The target is the YqzH-like protein from Bacillales.

Target sequence: MNKKLIYKMVQNCLKQYNEDSHSISFESREFAEIFNKVIEEKNKEADSELHEIVNDVVYGYITGSPYF

Starting minibinder sequence: MIEIYKSMIEATKNAIASVEGQLATAEAIQDGVEEIAKRDNSPAVQEAQREIKRRVIDLIYGINRLEGTERKLRKKLAAAKAAQ

In silico complex, binder last:
Amino acid sequence: MNKKLIYKMVQNCLKQYNEDSHSISFESREFAEIFNKVIEEKNKEADSELHEIVNDVVYGYITGSPYF
Amino acid sequence: MIEIYKSMIEATKNAIASVEGQLATAEAIQDGVEEIAKRDNSPAVQEAQREIKRRVIDLIYGINRLEGTERKLRKKLAAAKAAQ
């Protein structure tokens, strides 16, 4: 699982949500938490597309909890 | 099965168009609230900003979910056509 690819997907999701795509840096604690949650969800939901998992995680992060 | 998948795809596309209309309306409301907020920092305006921002985000999420549904249905349709 390419961490840089997932970061790009996160940036694209933030942009889709009209959020500043640079508000979360690659080296940030926030991205580390998002990345770990993406990996956890991919392991649980092997049949789900990575883009869908990233979108769900980013949505959870921006709407409710920094851990989702 | 082909005609069922085609019908579900069409219904999904119509749902996307409907939510896109709601999103455009919500974004216009958000623009209005942001103009007010430039000169009014009251708790009521701040609450309105939060509420409309959440609505915009929820609508975008809904579109993304529907687009995912459409992609899944298109894969099923393609598989059904290949099996003819």

All structures and binding changes here are computational predictions, not measurements.

## Step 1: D58F + Y61D

D58F + Y61D is predicted to diminish binding greatly. On the binder's second helix, Asp58 hydrogen-bonds to target Tyr59, while Tyr61 lies against target Tyr17, Asp56 and Tyr59 and hydrogen-bonds to Asp56. The variant cannot be placed reliably, perhaps because Phe58 lacks a hydrogen-bonding group and Asp61 faces another acid. The starting design remains the baseline.

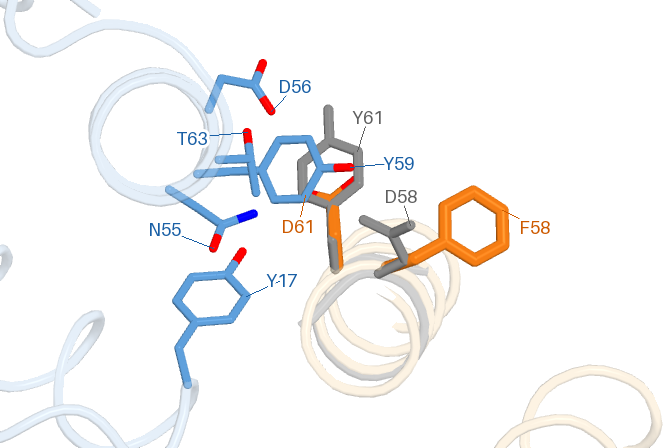
Y61D + D58F overlaid on the baseline pose, with old side chains gray, new ones orange, and target residues including Tyr17, Asp56 and Tyr59 blue. Throughout, dashed lines are the polar contacts of just the one model drawn; some don't hold up in repeat predictions, and the text doesn't count them.

## Step 2: R54M + I57L

R54M + I57L ranks lower than the baseline. Binder Arg54 originally touches target Thr63, and Ile57 rests on a hydrophobic patch of target Tyr17, Tyr59 and Ile62. The binder now shifts, leaving Met54 without a lasting partner and Leu57 against target Met9 and His51. Either substitution could be responsible.

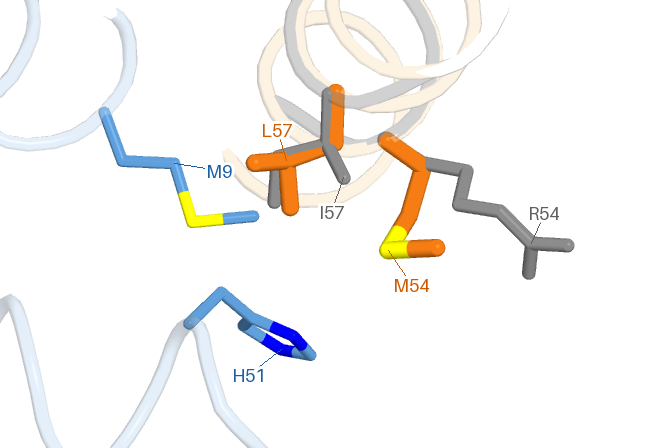
I57L + R54M with target Met9 and His51, the old binder overlaid on the new pose.

## Step 3: N64S + G68R

With N64S + G68R, predicted affinity is about unchanged, and the pair is not kept. Binder Asn64 hydrogen-bonds to target Gln16 and Asn55, whereas the shorter serine reaches only Asn55. Binder Gly68 merely grazes target Glu52, but Arg68 bonds to its backbone and forms salt bridges with it and target Asp56. Gains and losses may cancel.

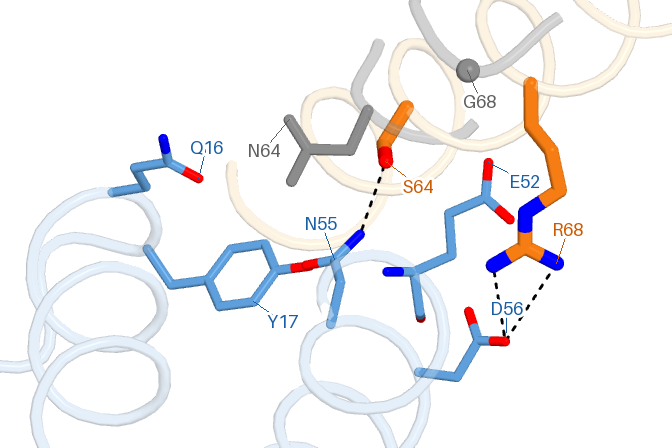
G68R + N64S with target Gln16, Glu52, Asn55 and Asp56.

## Step 4: R54Q + I57T

Predicted binding is far weaker with R54Q + I57T, and no dependable binding mode emerges. Both side chains shrink, which might loosen their hold on target Thr63 and the hydrophobic patch, but their effects cannot be separated.

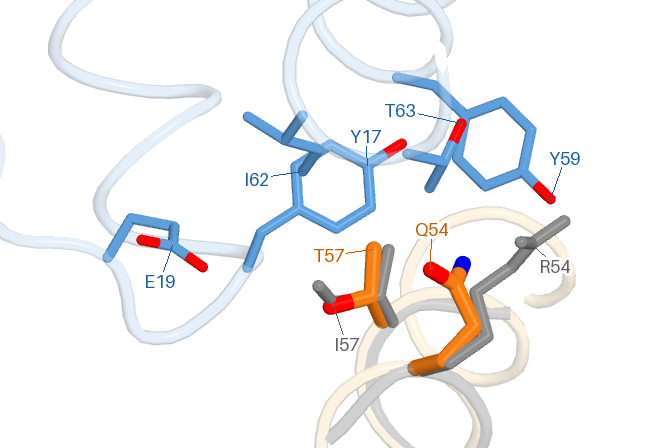
I57T + R54Q overlaid on the baseline pose, with target Tyr17, Tyr59, Ile62 and Thr63.

## Step 5: N64S

N64S alone ranks far lower. Without the asparagine linking target Gln16 and Asn55, the binder's position becomes uncertain. The comparison with step 3 suggests that binder Arg68 compensates for the serine there.

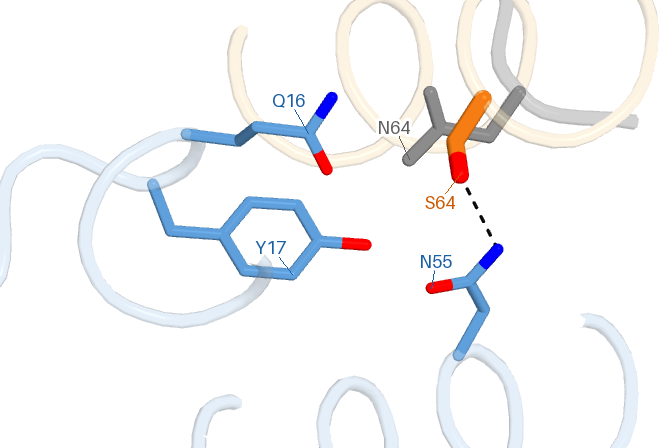
N64S with target Gln16, Tyr17 and Asn55.

## Step 6: E27L + Y61N

E27L + Y61N is predicted to destabilize the complex severely, and its contacts cannot be assigned. Glu27, on the binder's first helix, only brushes target Asn18. The more visible loss is binder Tyr61's ring against the two target tyrosines, though either change could matter.

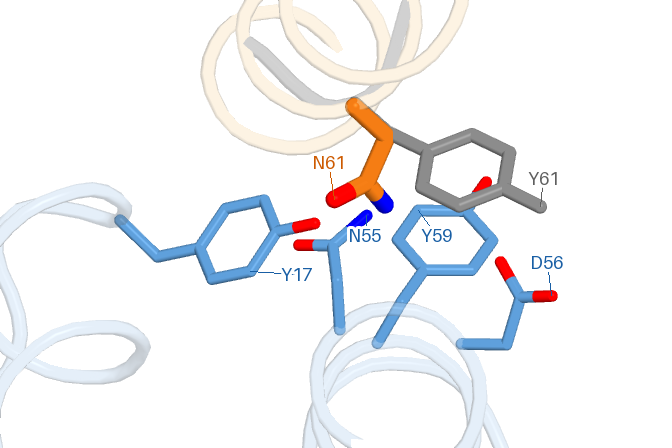
Y61N overlaid on the baseline pose, with target Tyr17, Asp56 and Tyr59.

## Step 7: Y61Q

Predicted affinity is far lower with Y61Q, which yields no trustworthy arrangement. Glutamine could in principle still hydrogen-bond to target Asp56, so the likelier problem is the missing aromatic surface against target Tyr17 and Tyr59.

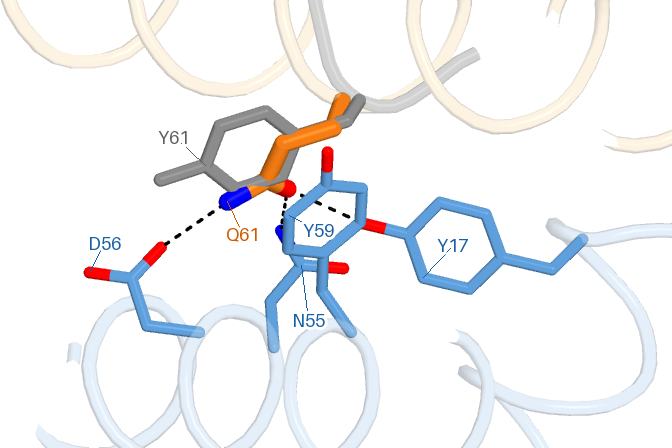
Y61Q with target Tyr17, Asp56 and Tyr59.

## Step 8: I57T + Y61H

I57T + Y61H is predicted to boost binding and becomes the baseline. Binder Thr57, branched like isoleucine, keeps the contacts with target Tyr17, Tyr59 and Ile62. His61 still offers both tyrosines a ring and hydrogen-bonds to target Asp56, though it no longer presses against that acid. Binder Lys53 gains a hydrogen bond to target Tyr17's backbone.

Since I57T also appears in step 4, its effect may depend on its neighbours. Positions 57 and 61 are one helical turn apart, and the two smaller side chains may fit well together.

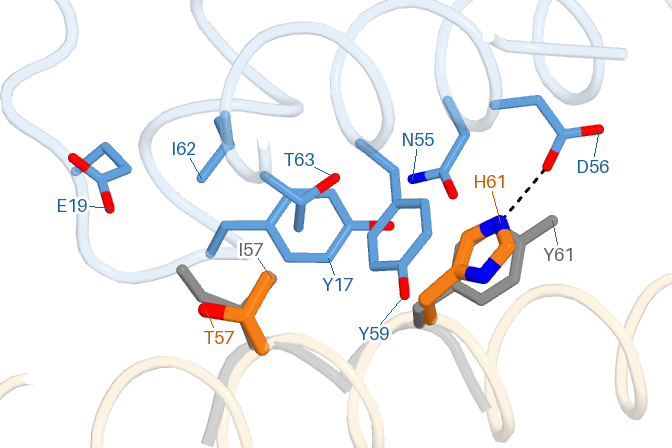
I57T + Y61H with target Tyr17, Asp56, Tyr59 and Ile62.

## Step 9: N64S

On the new baseline, N64S gives far weaker predicted binding. Binder Asn64 still links target Gln16 and Asn55, and serine is probably too short to do so. As in step 5, the variant has no clear placement.

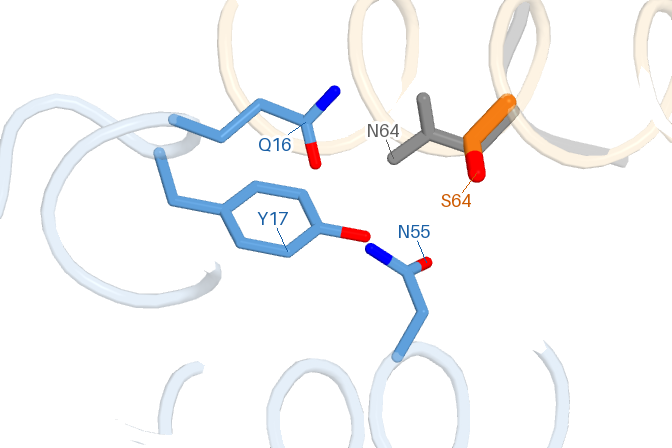
N64S overlaid on the baseline pose, with target Gln16, Tyr17 and Asn55.

## Step 10: H61Y + T69V

H61Y + T69V ranks far lower, with the interface unresolved. Binder Thr69 has no persistent target partner, so suspicion falls on replacing His61 beside target Tyr17, Asp56 and Tyr59. Step 4 also combines binder Thr57 with Tyr61, hinting at a poor match, but both variants carry another substitution.

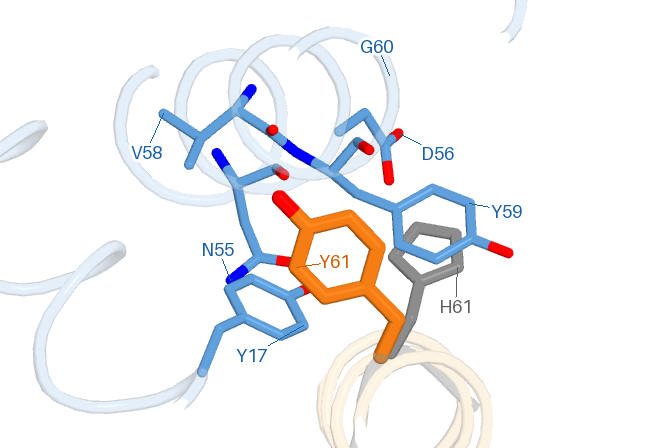
H61Y overlaid on the baseline pose, with target Tyr17, Asp56 and Tyr59.

## Step 11: R54V + R65M

R54V + R65M is predicted to diminish binding sharply. In the baseline, binder Arg54 leans on target Thr63 and binder Arg65 forms a salt bridge with target Asp56. The variant cannot be positioned with confidence, plausibly because it loses positive charge facing an acidic surface.

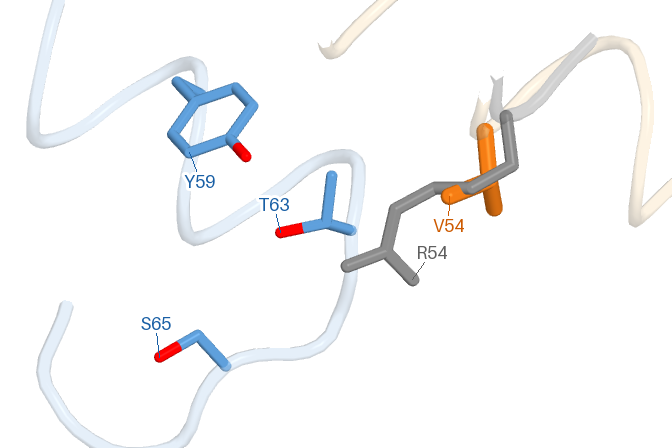
R54V with target Tyr59, Thr63 and Ser65.

## Step 12: T57I + N64F

For T57I + N64F, predicted affinity is far lower and the geometry uncertain. Isoleucine fits the target's hydrophobic patch in the starting design, although there it sits beside binder Tyr61. Phe64 seems the likelier cause, being bulky and unable to replace the hydrogen bonds to target Gln16 and Asn55, but it is not tested alone.

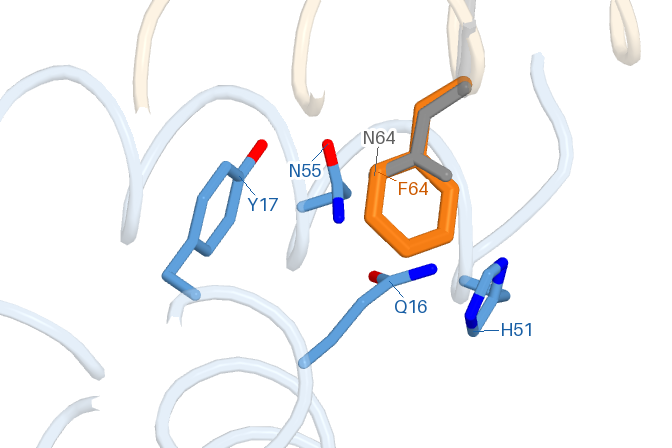
N64F overlaid on the baseline pose, with target Gln16, Tyr17, His51 and Asn55.

## Step 13: E27L

E27L by itself is predicted to destabilize the complex greatly, leaving no reliable pose. Binder Glu27's marginal contact with target Asn18 does not explain this. The result also cautions against blaming step 6 on Y61N alone.

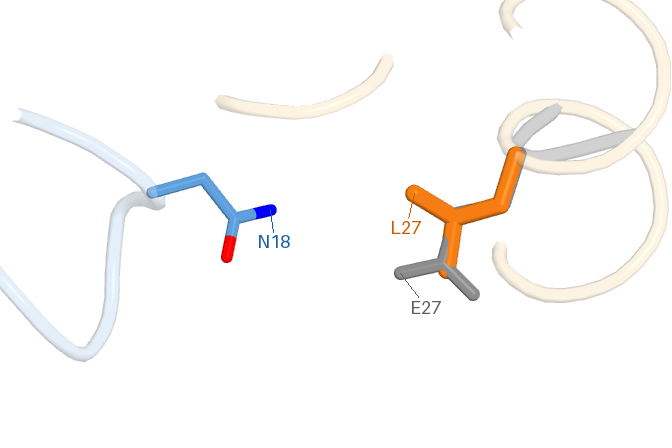
E27L overlaid on the baseline pose, with target Asn18.

## Step 14: I60K

Predicted binding is far stronger with I60K, which joins the baseline. Binder Ile60 lies against target Gln16 and Tyr17. Lysine keeps the Tyr17 contact and adds a hydrogen bond to Gln16's backbone, so a long hydrocarbon chain with a polar tip appears to suit this site.

Contacts also change farther along the helix. Binder Arg71 gains a hydrogen bond to target Asp47's backbone and a salt bridge with target Glu49, which binder Lys75 gives up. Binder Asn64 loses its hydrogen bond to target Asn55. Part of the benefit may come from this rearrangement.

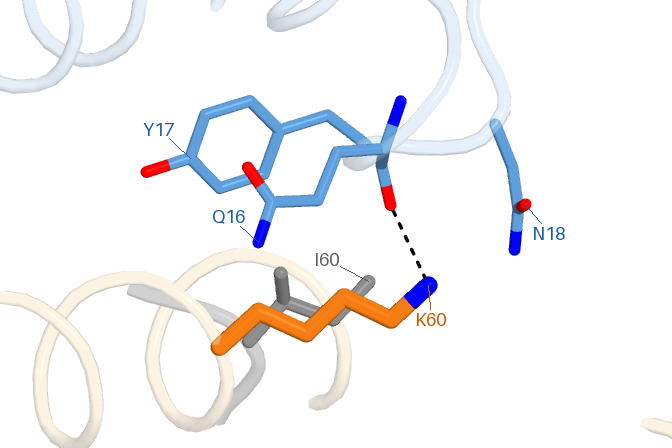
I60K with target Gln16, Tyr17 and Asn18.

## Step 15: K53R

K53R ranks lower. Binder Lys53 hydrogen-bonds to target Tyr17's backbone, touches Asn18 and forms a salt bridge with Glu19 in the adjoining target loop. Arginine sustains none of these, suggesting that shape matters here as well as charge.

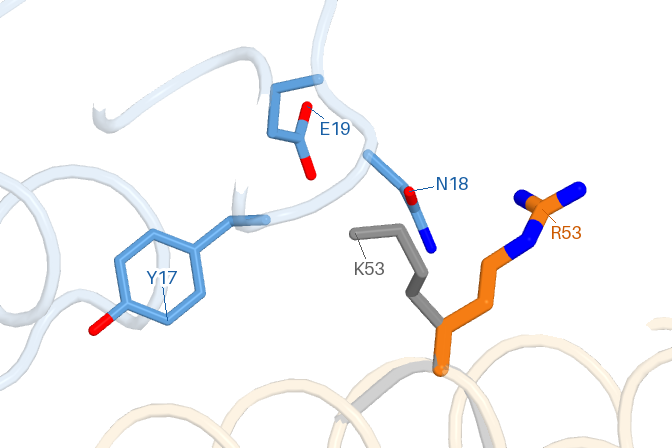
K53R with target Tyr17, Asn18 and Glu19.

## Step 16: N64S

N64S on this baseline leaves predicted affinity essentially level and is not kept. Binder Asn64 now only rests against target Asn55, and serine hydrogen-bonds to that residue. Unlike in steps 5 and 9, there is no link between two target residues to lose, which may explain the tolerance.

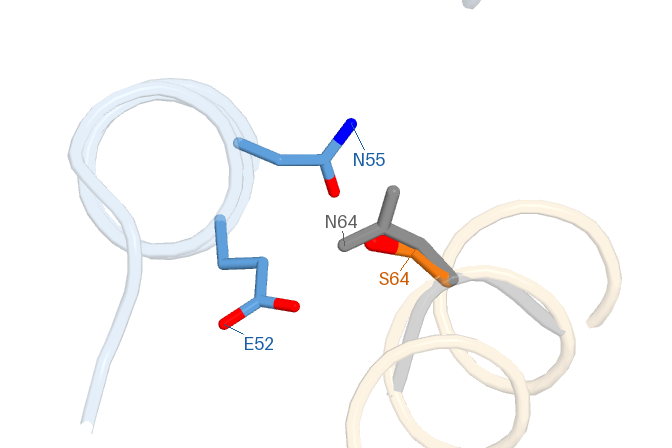
N64S with target Glu52 and Asn55.

## Step 17: N64L

N64L is predicted to diminish binding greatly, and the binder has no well-defined position. Leucine is close to asparagine in size but nonpolar, so the site beside target Asn55 seems to need a polar side chain.

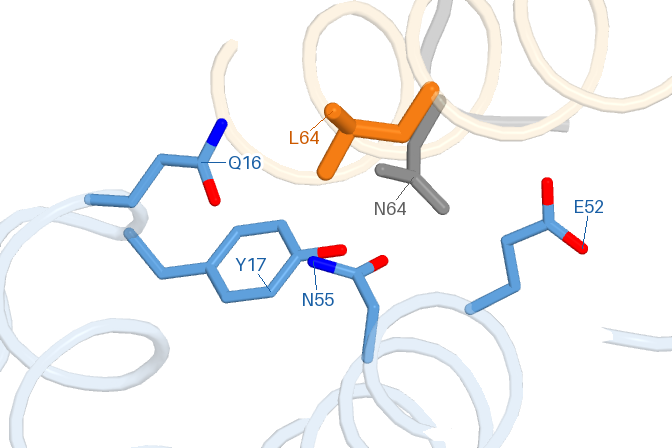
N64L overlaid on the baseline pose, with target Gln16, Glu52 and Asn55.

## The final design

The best design carries I57T + I60K + Y61H, from steps 8 and 14, and its predicted affinity is far higher than that of the start.

Final sequence: MIEIYKSMIEATKNAIASVEGQLATAEAIQDGVEEIAKRDNSPAVQEAQREIKRRVTDLKHGINRLEGTERKLRKKLAAAKAAQ

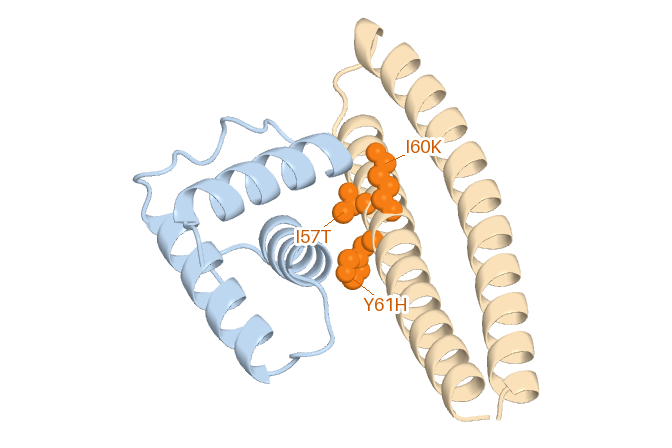
The whole final complex, with the target pale blue, the binder pale orange and the substituted side chains as orange spheres.

## What the predictions favor

The predictions favor an interface carried by the binder's second helix. At its centre, Thr57 and His61 together cover target Tyr17, Tyr59 and Ile62, with the histidine also bonding to target Asp56. Binder Asp58 and Arg54 engage target Tyr59 and Thr63, respectively.

Around this centre, the target's acids and exposed backbone appear to suit long, basic side chains. Binder Lys53 and Lys60 reach the target stretch from Gln16 to Glu19, while binder Arg71 and Lys72 meet the target loop from Asp47 to Glu49. Binder position 64 does best small and polar: asparagine serves throughout, whereas serine is tolerated only alongside Arg68 or Lys60.

In the binder, the predictions argue against nonaromatic residues at 61, hydrophobic ones at 64, arginine at 53 and leucine at 27. Replacing Arg54 or pairing Thr57 with Tyr61 also looks unfavorable, though neither is tested in isolation.